# Tracing side-chain replacements in a minibinder against Ole e 1

The target is Ole e 1, the major pollen allergen of olive (Olea europaea).

Target sequence: EDIPQPPVSQFHIQGQVYCDTCRAGFITELSEFIPGASLRLQCKDKENGDVTFTEVGYTRAEGLYSMLVERDHKNEFCEITLISSGRKDCNEIPTEGWAKPSLKFKLNTVNGTTRTVNPLGFFKKEALPKCAQVYNKLGMYPPNM

Starting binder sequence: EEIDKKLIKEALAKELGEKAEDVVLEAMILVDEIQGQKRYEVYYKGYIYMILRNYKKEATIVGFQQA

Backbone model:
């Protein structure tokens, strides 16, 4: 039998996990990357909703993670969500729309073997005092207003 | 809105070293709006940019990923 191309690109989903020290809902200059954080990649069939793929990933130096994906997921909708930061001071998972850290994407085979996604952040329990400078620079209200 | 689109084109042009008049957005999706602050996902040249349009009507790129 000939070798079908694995339907099957192997590629890595890569990104970073950070502590959102300003509770901004996105990475800032005061954010701190988190090694040892855990997160979940889960894919579901679009027609019947069955979970077809799930994997837990962990970050290493600079909050970097890489999760291997070994098959064509064209008929699936996938999501990456945070599990735990391993830091008591920065372990709140945002649950509201603006700040909710959830990456949803359709998994397509694209050029190359790596897909980089936007960083995901846990909220620091209390914003750093210096965050006032960040809010002012960005024209933001402090997030708890 | 048309004002926000102009601001976003200017922000992307500045970031990418292009002229704003040369930036043609592939898509511009309002994702969230709280207290006059808007978050857009903007598709341009193979990337999705996350753009904060703040209460002062200024646009800042706050994240991006491959489309």
């Amino acid at each position: 039998e000939d070798i079908p191309q694995p339907p099957v690109s192997q590629f890595h989903i890569q990104g970073q996990v950070y502590c959102d020290t300003c509770r901004a809902g996105f990475i800032t200059e005061l954010s701190e990357f988190i090694p040892g954080a855990s997160l979940r990649l889960q894919c579901k069939d679009k027609e019947n909703g069955d979970v077809t793929f799930t994997e837990v990933g962990y970050t290493r130096a600079e909050g970097l993670y890489s999760m291997l994906v070994e098959r064509d997921h064209k008929n699936e909708f996938c999501e990456i969500t945070l599990i735990s930061s391993g830091r008591k001071d920065c372990n709140e998972i945002p649950t509201e729309g603006w700040a909710k850290p959830s990456l949803k994407f359709k998994l397509n085979t694209v050029n190359g073997t790596t897909r980089t996604v936007n960083p995901l952040g846990f909220f620091k329990k209390e914003a750093l005092p210096k965050c006032a400078q960040v809010y002012n620079k960005l024209g933001m209200y402090p997030p708890n207003m | 809105e048309e004002i926000d689109k102009k601001l976003i084109k200017e922000a992307l042009a500045k970031e990418l070293g292009e002229k704003a008049e040369d930036v043609v957005l592939e898509a511009m999706i309002l994702v969230d709006e709280i207290q006059g602050q808007k978050r857009y996902e903007v598709y341009y040249k193979g990337y999705i940019y996350m753009i904060l349009r703040n209460y002062k009507k200024e646009a800042t790129i706050v994240g991006f990923q491959q489309a």

Every structure described here, like every gain, loss or tie in binding, is computed rather than measured.

## Design 1: D32G and Y55R

With D32G and Y55R in place, the binder is predicted to underperform its parent, the starting sequence. In the parent, Asp32 on the binder's first strand rests against target Trp98 and hydrogen-bonds to its backbone, while the binder's loop residue Tyr55 lies across target Gly139, Met140 and Tyr141. The variant cannot be placed reliably on the target. Removing one side chain and trading an aromatic ring for a flexible, charged one may loosen both patches.

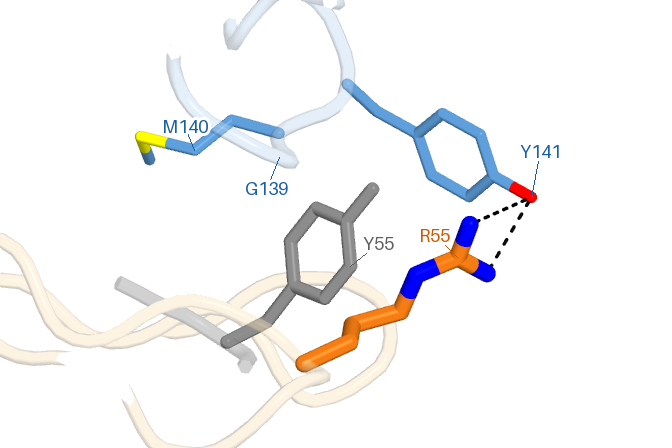
Y55R beside target Gly139, Met140 and Tyr141, with the old side chain in gray, the new one in orange and target residues in blue. Here and below, any dashes link polar atoms that lie close in one sampled model; the discussion ignores those that don't recur across predictions.

## Design 2: Y55E and F64M

Pairing Y55E with F64M makes predicted binding weaker than the parent's. Binder Glu55 only grazes target Tyr141, giving up the tyrosine's contacts with Gly139 and Met140. On the binder's fourth strand, Met64 keeps the hydrogen bond to target Asn118, which it makes through its main chain. The lost packing at position 55 is therefore the likelier cause.

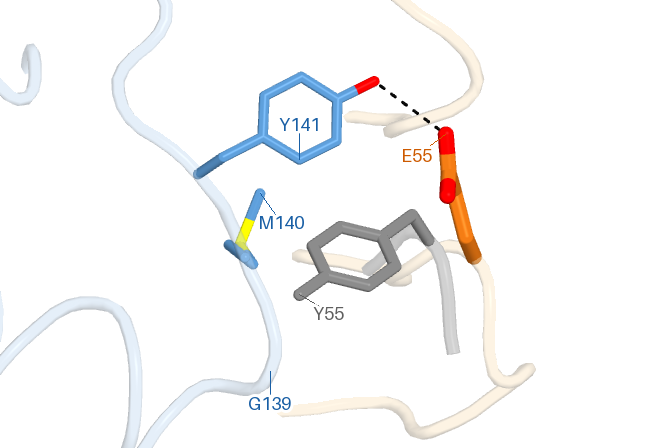
Y55E with target Gly139, Met140 and Tyr141.

## Design 3: I34E and Y55R

I34E with Y55R probably impairs binding, according to the prediction. Position 34, on the binder's first strand, has no lasting contact as either residue. Binder Arg55 hydrogen-bonds to the backbone of target Gly139 and lies against Gly139 and Tyr141, but misses Met140. Binder Gln65 also stops packing against target Asn118. Polar contacts at position 55 seem a poor substitute for a broad ring.

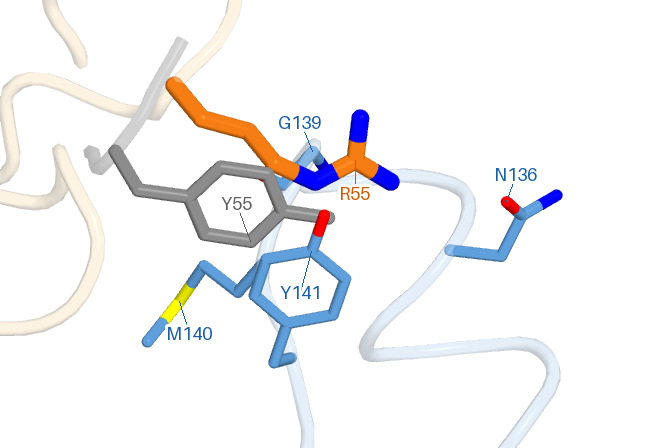
Y55R near target Asn136, Gly139, Met140 and Tyr141.

## Design 4: Q35V and N54H

Following Q35V and N54H, the modelled complex shows severely impaired binding. In the parent, Gln35 reaches from a binder loop to target Tyr141. Asn54, on the binder's third strand, sits against target Leu138 and Gly139 and hydrogen-bonds to the Leu138 backbone. No dependable arrangement emerges for the variant. Valine may be too short, or histidine's ring may fit poorly where the small amide sits.

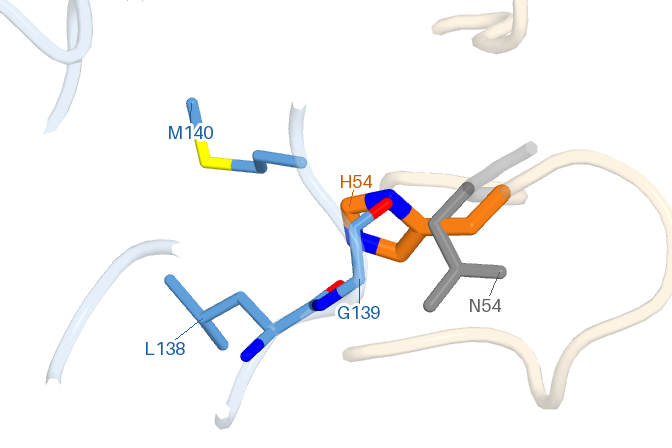
N54H, laid onto the parent's pose, with target Leu138, Gly139 and Met140.

## Design 5: N54Y and V62I

With N54Y and V62I applied, binding to the target is expected to fall sharply. The parent's Val62, on the fourth strand, touches target Phe26, and isoleucine adds just one carbon. Tyrosine at binder position 54 is more drastic, putting a large ring where asparagine meets the backbone of target Leu138. That makes it the stronger suspect, although the variant's placement is too uncertain to confirm this.

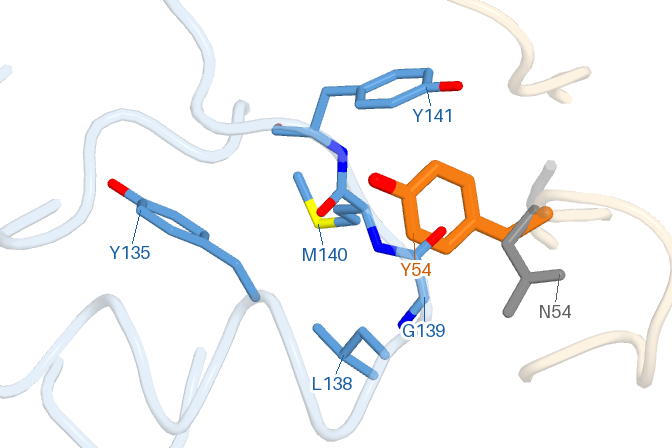
N54Y, superimposed on the parent's pose, among target Tyr135, Leu138, Gly139, Met140 and Tyr141.

## Design 6: M50S and N54W

Here M50S and N54W are examined. Predicted binding is greatly diminished by them, and no convincing pose remains. Both lie on the binder's third strand, but the parent's Met50 merely brushes target Asn118, so serine has little direct contact to lose. More plausibly, tryptophan cannot reproduce asparagine's close, hydrogen-bonded fit against target Leu138.

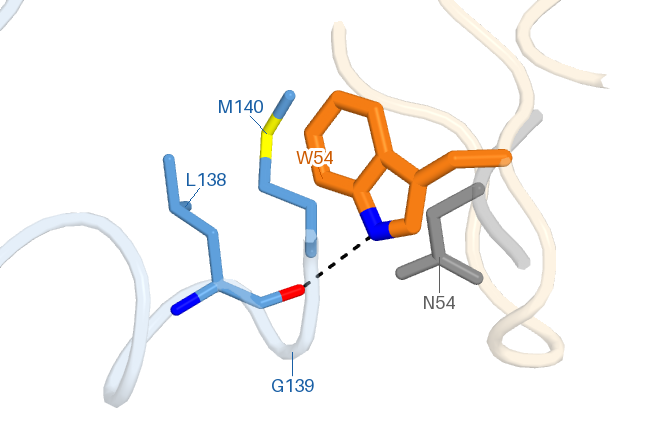
N54W next to target Leu138, Gly139 and Met140.

## Design 7: I34T and F64L

With I34T and F64L in place, the binder appears to match the parent in predicted binding. Binder Thr34, like the isoleucine, makes no persistent contact. Binder Leu64 only skims target Asn118, where Phe64 makes a main-chain hydrogen bond. Neither original side chain seems essential here, but without a gain the parent is kept.

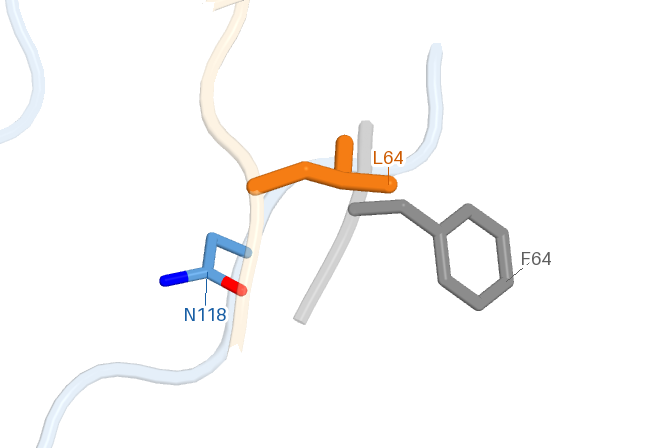
F64L beside target Asn118.

## Design 8: D32S and Y55K

Combining D32S and Y55K makes computed binding weaker. Binder Ser32 loses the aspartate's packing and hydrogen bond with target Trp98, and binder Lys55 makes only glancing contact with target Gly139 and Tyr141. Serine may lack the reach, and lysine lacks a flat face. Since both patches suffer, the loss cannot be assigned to either alone.

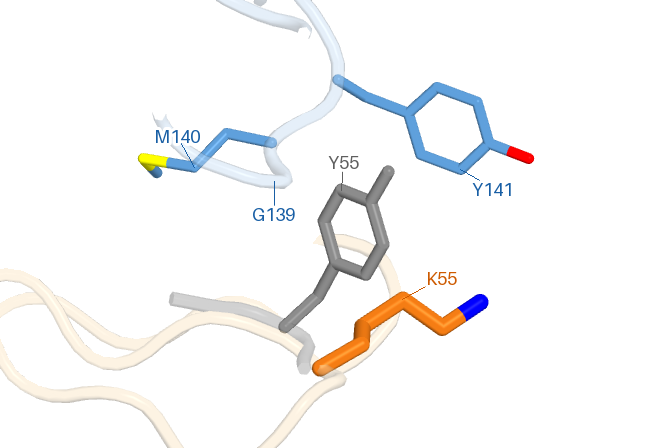
Y55K with target Gly139, Met140 and Tyr141.

## Design 9: I34R and V62F

I34R with V62F probably makes no difference to binding, as modelled. Binder Arg34 now reaches target Trp98, and Phe62 preserves valine's contact with target Phe26. Elsewhere, binder Arg39 gains contact with Phe26, while binder Gln65 loses its packing against target Asn118. The gains and losses may simply cancel, and neither replacement is carried forward.

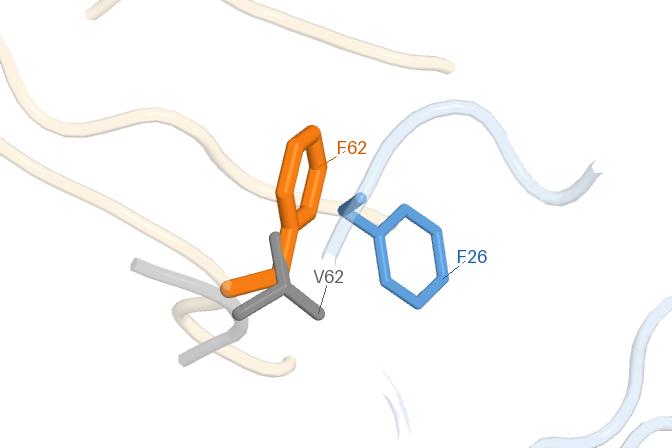
V62F next to target Phe26.

## Design 10: Q37K and N54L

Following Q37K and N54L, the complex shows much poorer predicted binding and no well-defined geometry. The parent's Gln37, on the second strand, leans on target Met140, a nonpolar neighbour that may not welcome lysine's charge. Leucine at binder position 54 is near asparagine in size, but its side chain cannot hydrogen-bond to target Leu138. Polarity may thus matter there as well as size.

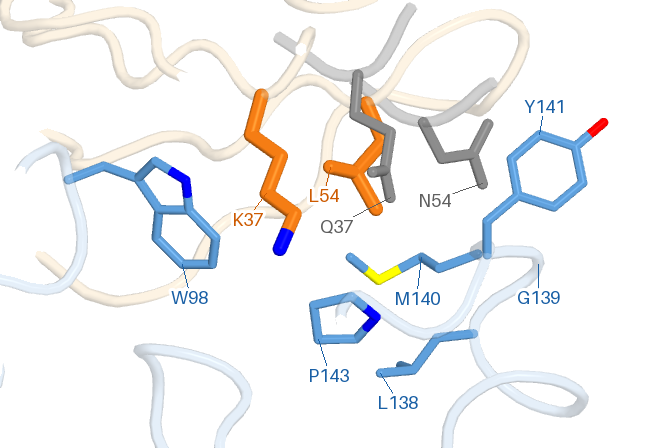
N54L and Q37K with target Trp98, Leu138, Gly139, Met140 and Tyr141.

## Design 11: Q37M and G63H

With Q37M and G63H applied, binding is predicted to be greatly reduced. Methionine removes the amide from binder position 37, beside target Met140. Gly63, on the binder's fourth strand, lightly touches target Asn118 in the parent, and there may be no room for a histidine ring. With no trustworthy pose for the variant, that remains a guess.

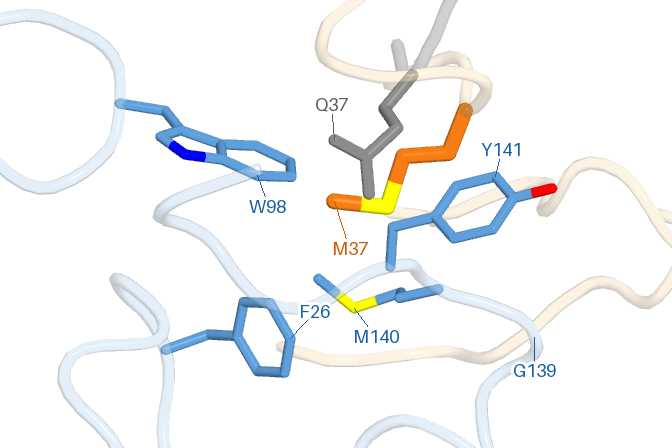
Q37M among target Phe26, Trp98, Gly139, Met140 and Tyr141.

## Design 12: N54R and G63Q

Here the replacements are N54R and G63Q. They diminish computed binding severely, leaving the binder without a settled position. Arginine can donate hydrogen bonds, but is probably too long to meet the backbone of target Leu138 as binder Asn54 does. Glutamine again adds bulk where glycine approaches target Asn118. Either could explain the loss.

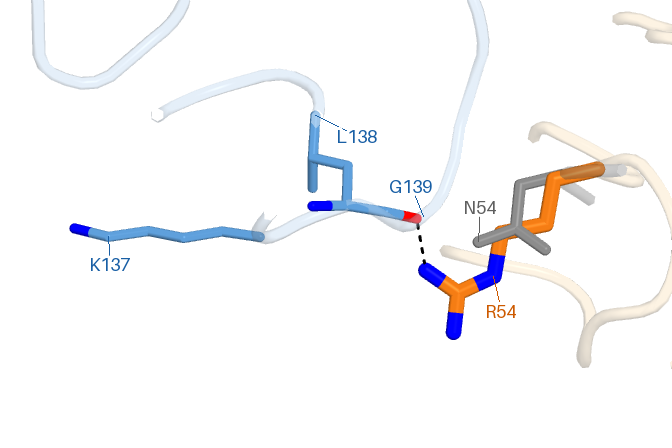
N54R beside target Lys137, Leu138 and Gly139.

## Design 13: G46D and L52F

With G46D and L52F in place, the binder is predicted to outbind the parent by a wide margin. Binder position 46, in a loop, makes no sustained target contact before or after. Phe52, on the binder's third strand, has the same partners as leucine, target Phe26 and Met140. Its larger ring plausibly fills the space better, and aromatic faces pair well with both other rings and methionine sulfur. An indirect contribution from Asp46 cannot be excluded. This design becomes the parent.

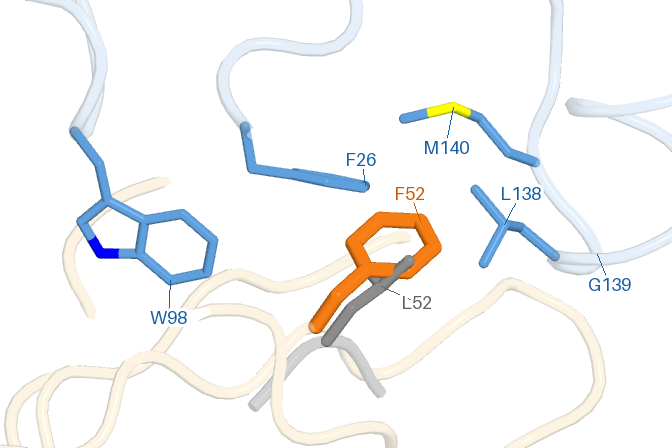
L52F among target Phe26, Trp98, Leu138, Gly139 and Met140.

## Design 14: Y55N and Q65I

Introducing Y55N and Q65I makes predicted binding far weaker than the new parent's. In that parent, Tyr55 covers target Gly139, Met140 and Tyr141 and shares a main-chain hydrogen bond with Gly139. Gln65, on the binder's fourth strand, lies against target Leu103, Val117 and Asn118 and hydrogen-bonds to the Asn118 backbone. The variant has no reliable placement, perhaps because it loses the ring and the glutamine amide together.

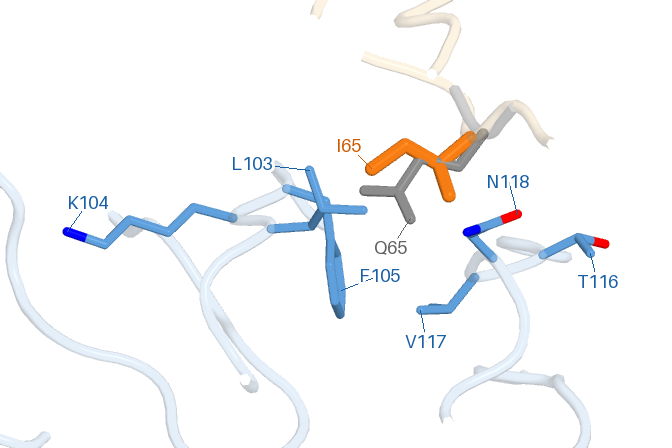
Q65I, laid onto the parent's pose, near target Leu103, Lys104, Val117 and Asn118.

## Design 15: R39M and Q66D

R39M with Q66D probably improves binding, judging by the prediction. On the binder's second strand, Met39 gives up arginine's hydrogen bond to the backbone of target Ala24 but still contacts Phe26 and Trp98, whose rings may prefer an uncharged neighbour. On the fourth strand, Gln66 only brushes target Thr114, Arg115 and Thr116. Asp66 instead packs against Arg115, a suitable partner for an acid, and makes main-chain hydrogen bonds with Arg115 and Thr116.

Elsewhere, binder Asp32 and Ile34 gain contacts with target Gly97 and Trp98 respectively, and binder Glu41 forms a salt bridge with target Lys100. The two replacements' contributions cannot be separated, and both pass into the new parent.

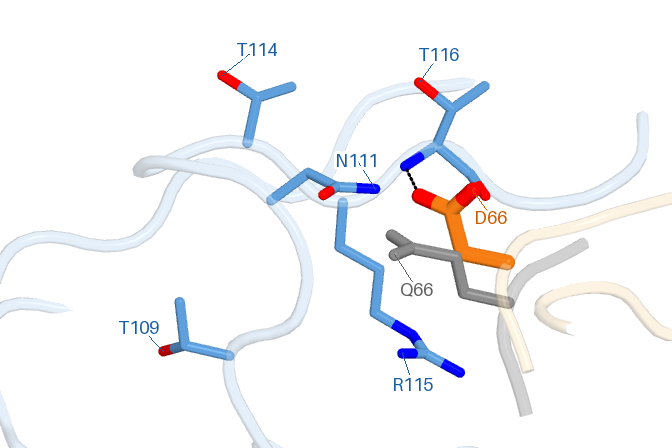
Q66D with target Thr114, Arg115 and Thr116.

## Design 16: V62Y and A67Q

Following V62Y and A67Q, the modelled complex shows greatly impaired binding. Binder Tyr62 still meets target Phe26, but the terminal Gln67 loses alanine's main-chain hydrogen bond to target Arg115, only grazing it and Lys106. Binder Asp66 also loses a hydrogen bond to the backbone of target Thr116. New contacts from binder Gln37, Lys56 and Gln65 do not compensate. Since design 9 tolerates Phe62, the added hydroxyl or a disturbed chain end seems likelier to blame than ring size.

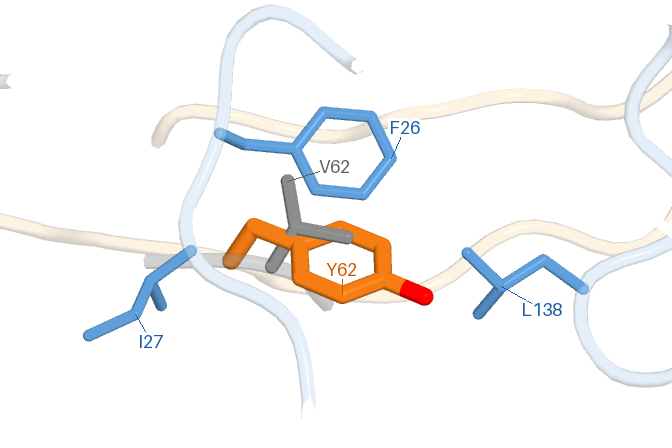
V62Y near target Phe26, Ile27 and Leu138.

## Design 17: M39R and D66F

With M39R and D66F applied, binding is expected to drop steeply. The binder's restored Arg39 touches target Trp98 but not Phe26. Binder Phe66 lies against target Arg115 and Val117, without the hydrogen bonds seen with aspartate. The whole binder shifts, so that target Trp98 leaves binder Val31 and Asp32 and meets Glu41, Met50 and Val62. The backbone pairing at position 66 may help hold the binder in register.

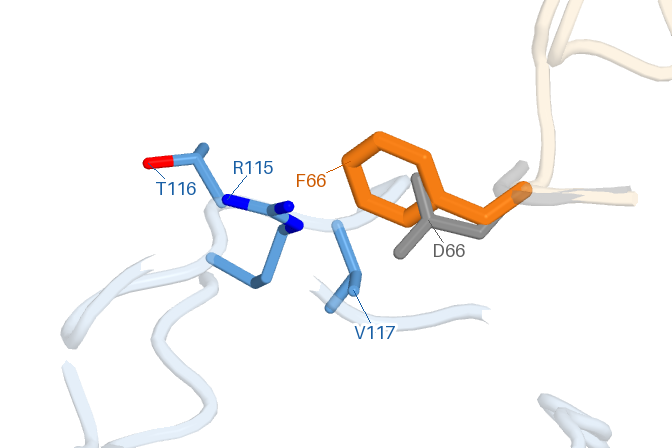
D66F, with the parent binder laid onto the new pose, beside target Arg115, Thr116 and Val117.

## Design 18: Y55N and A67Y

Here Y55N and A67Y are examined. Predicted binding is diminished by the pair. Binder Tyr67 retains the main-chain hydrogen bond to target Arg115, whereas Asn55 scarcely reaches target Gly139 and Tyr141 and loses Met140. Binder Phe52 also parts from target Phe26, although binder Thr60 gains contact with target Leu138. Losing the ring at position 55 is again the simplest explanation.

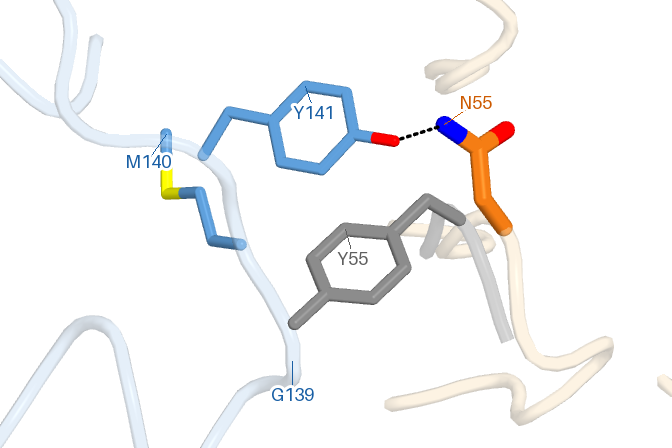
Y55N with target Gly139, Met140 and Tyr141.

## What Ole e 1 wants from a binder

The best of the series is design 15, which carries R39M, G46D, L52F and Q66D and is predicted to bind far better than the starting sequence.

Final binder sequence: EEIDKKLIKEALAKELGEKAEDVVLEAMILVDEIQGQKMYEVYYKDYIYMIFRNYKKEATIVGFQDA

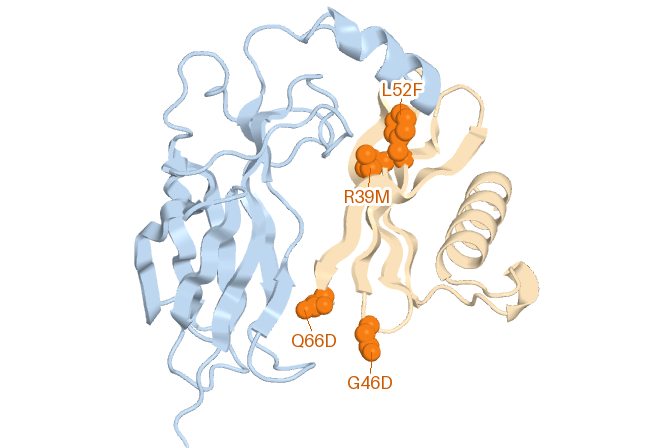
The whole final complex, with the target in pale blue, the binder in pale orange and the side chains that differ from the start as orange spheres.

The predictions favor a nonpolar centre against target Phe26, Trp98 and Met140, supplied by an aromatic ring at binder position 52, methionine at 39 and valine at 62. Beside it, binder Val31, Asp32, Ile34 and Gln37 gather around target Trp98, and binder Glu41 pairs with target Lys100.

Along target Leu138 to Tyr141, they favor a small hydrogen-bonding amide at binder position 54 and tyrosine's broad ring at 55. Every design replacing Asn54 fares far worse, and every one replacing Tyr55 loses ground, though always alongside another replacement. Along target Arg115 to Asn118, they favor intact main-chain hydrogen bonding from binder residues 64 to 67, with glutamine at 65 and aspartate at 66.

Binder positions 34 and 64 appear to allow some variety. The predictions argue against bulky or nonpolar residues at 54 and charged or small polar ones at 55. More tentatively, they discourage shortening Asp32, adding bulk at Gly63, placing tyrosine at 62, or making any change that loosens the binder's last strand from the target backbone.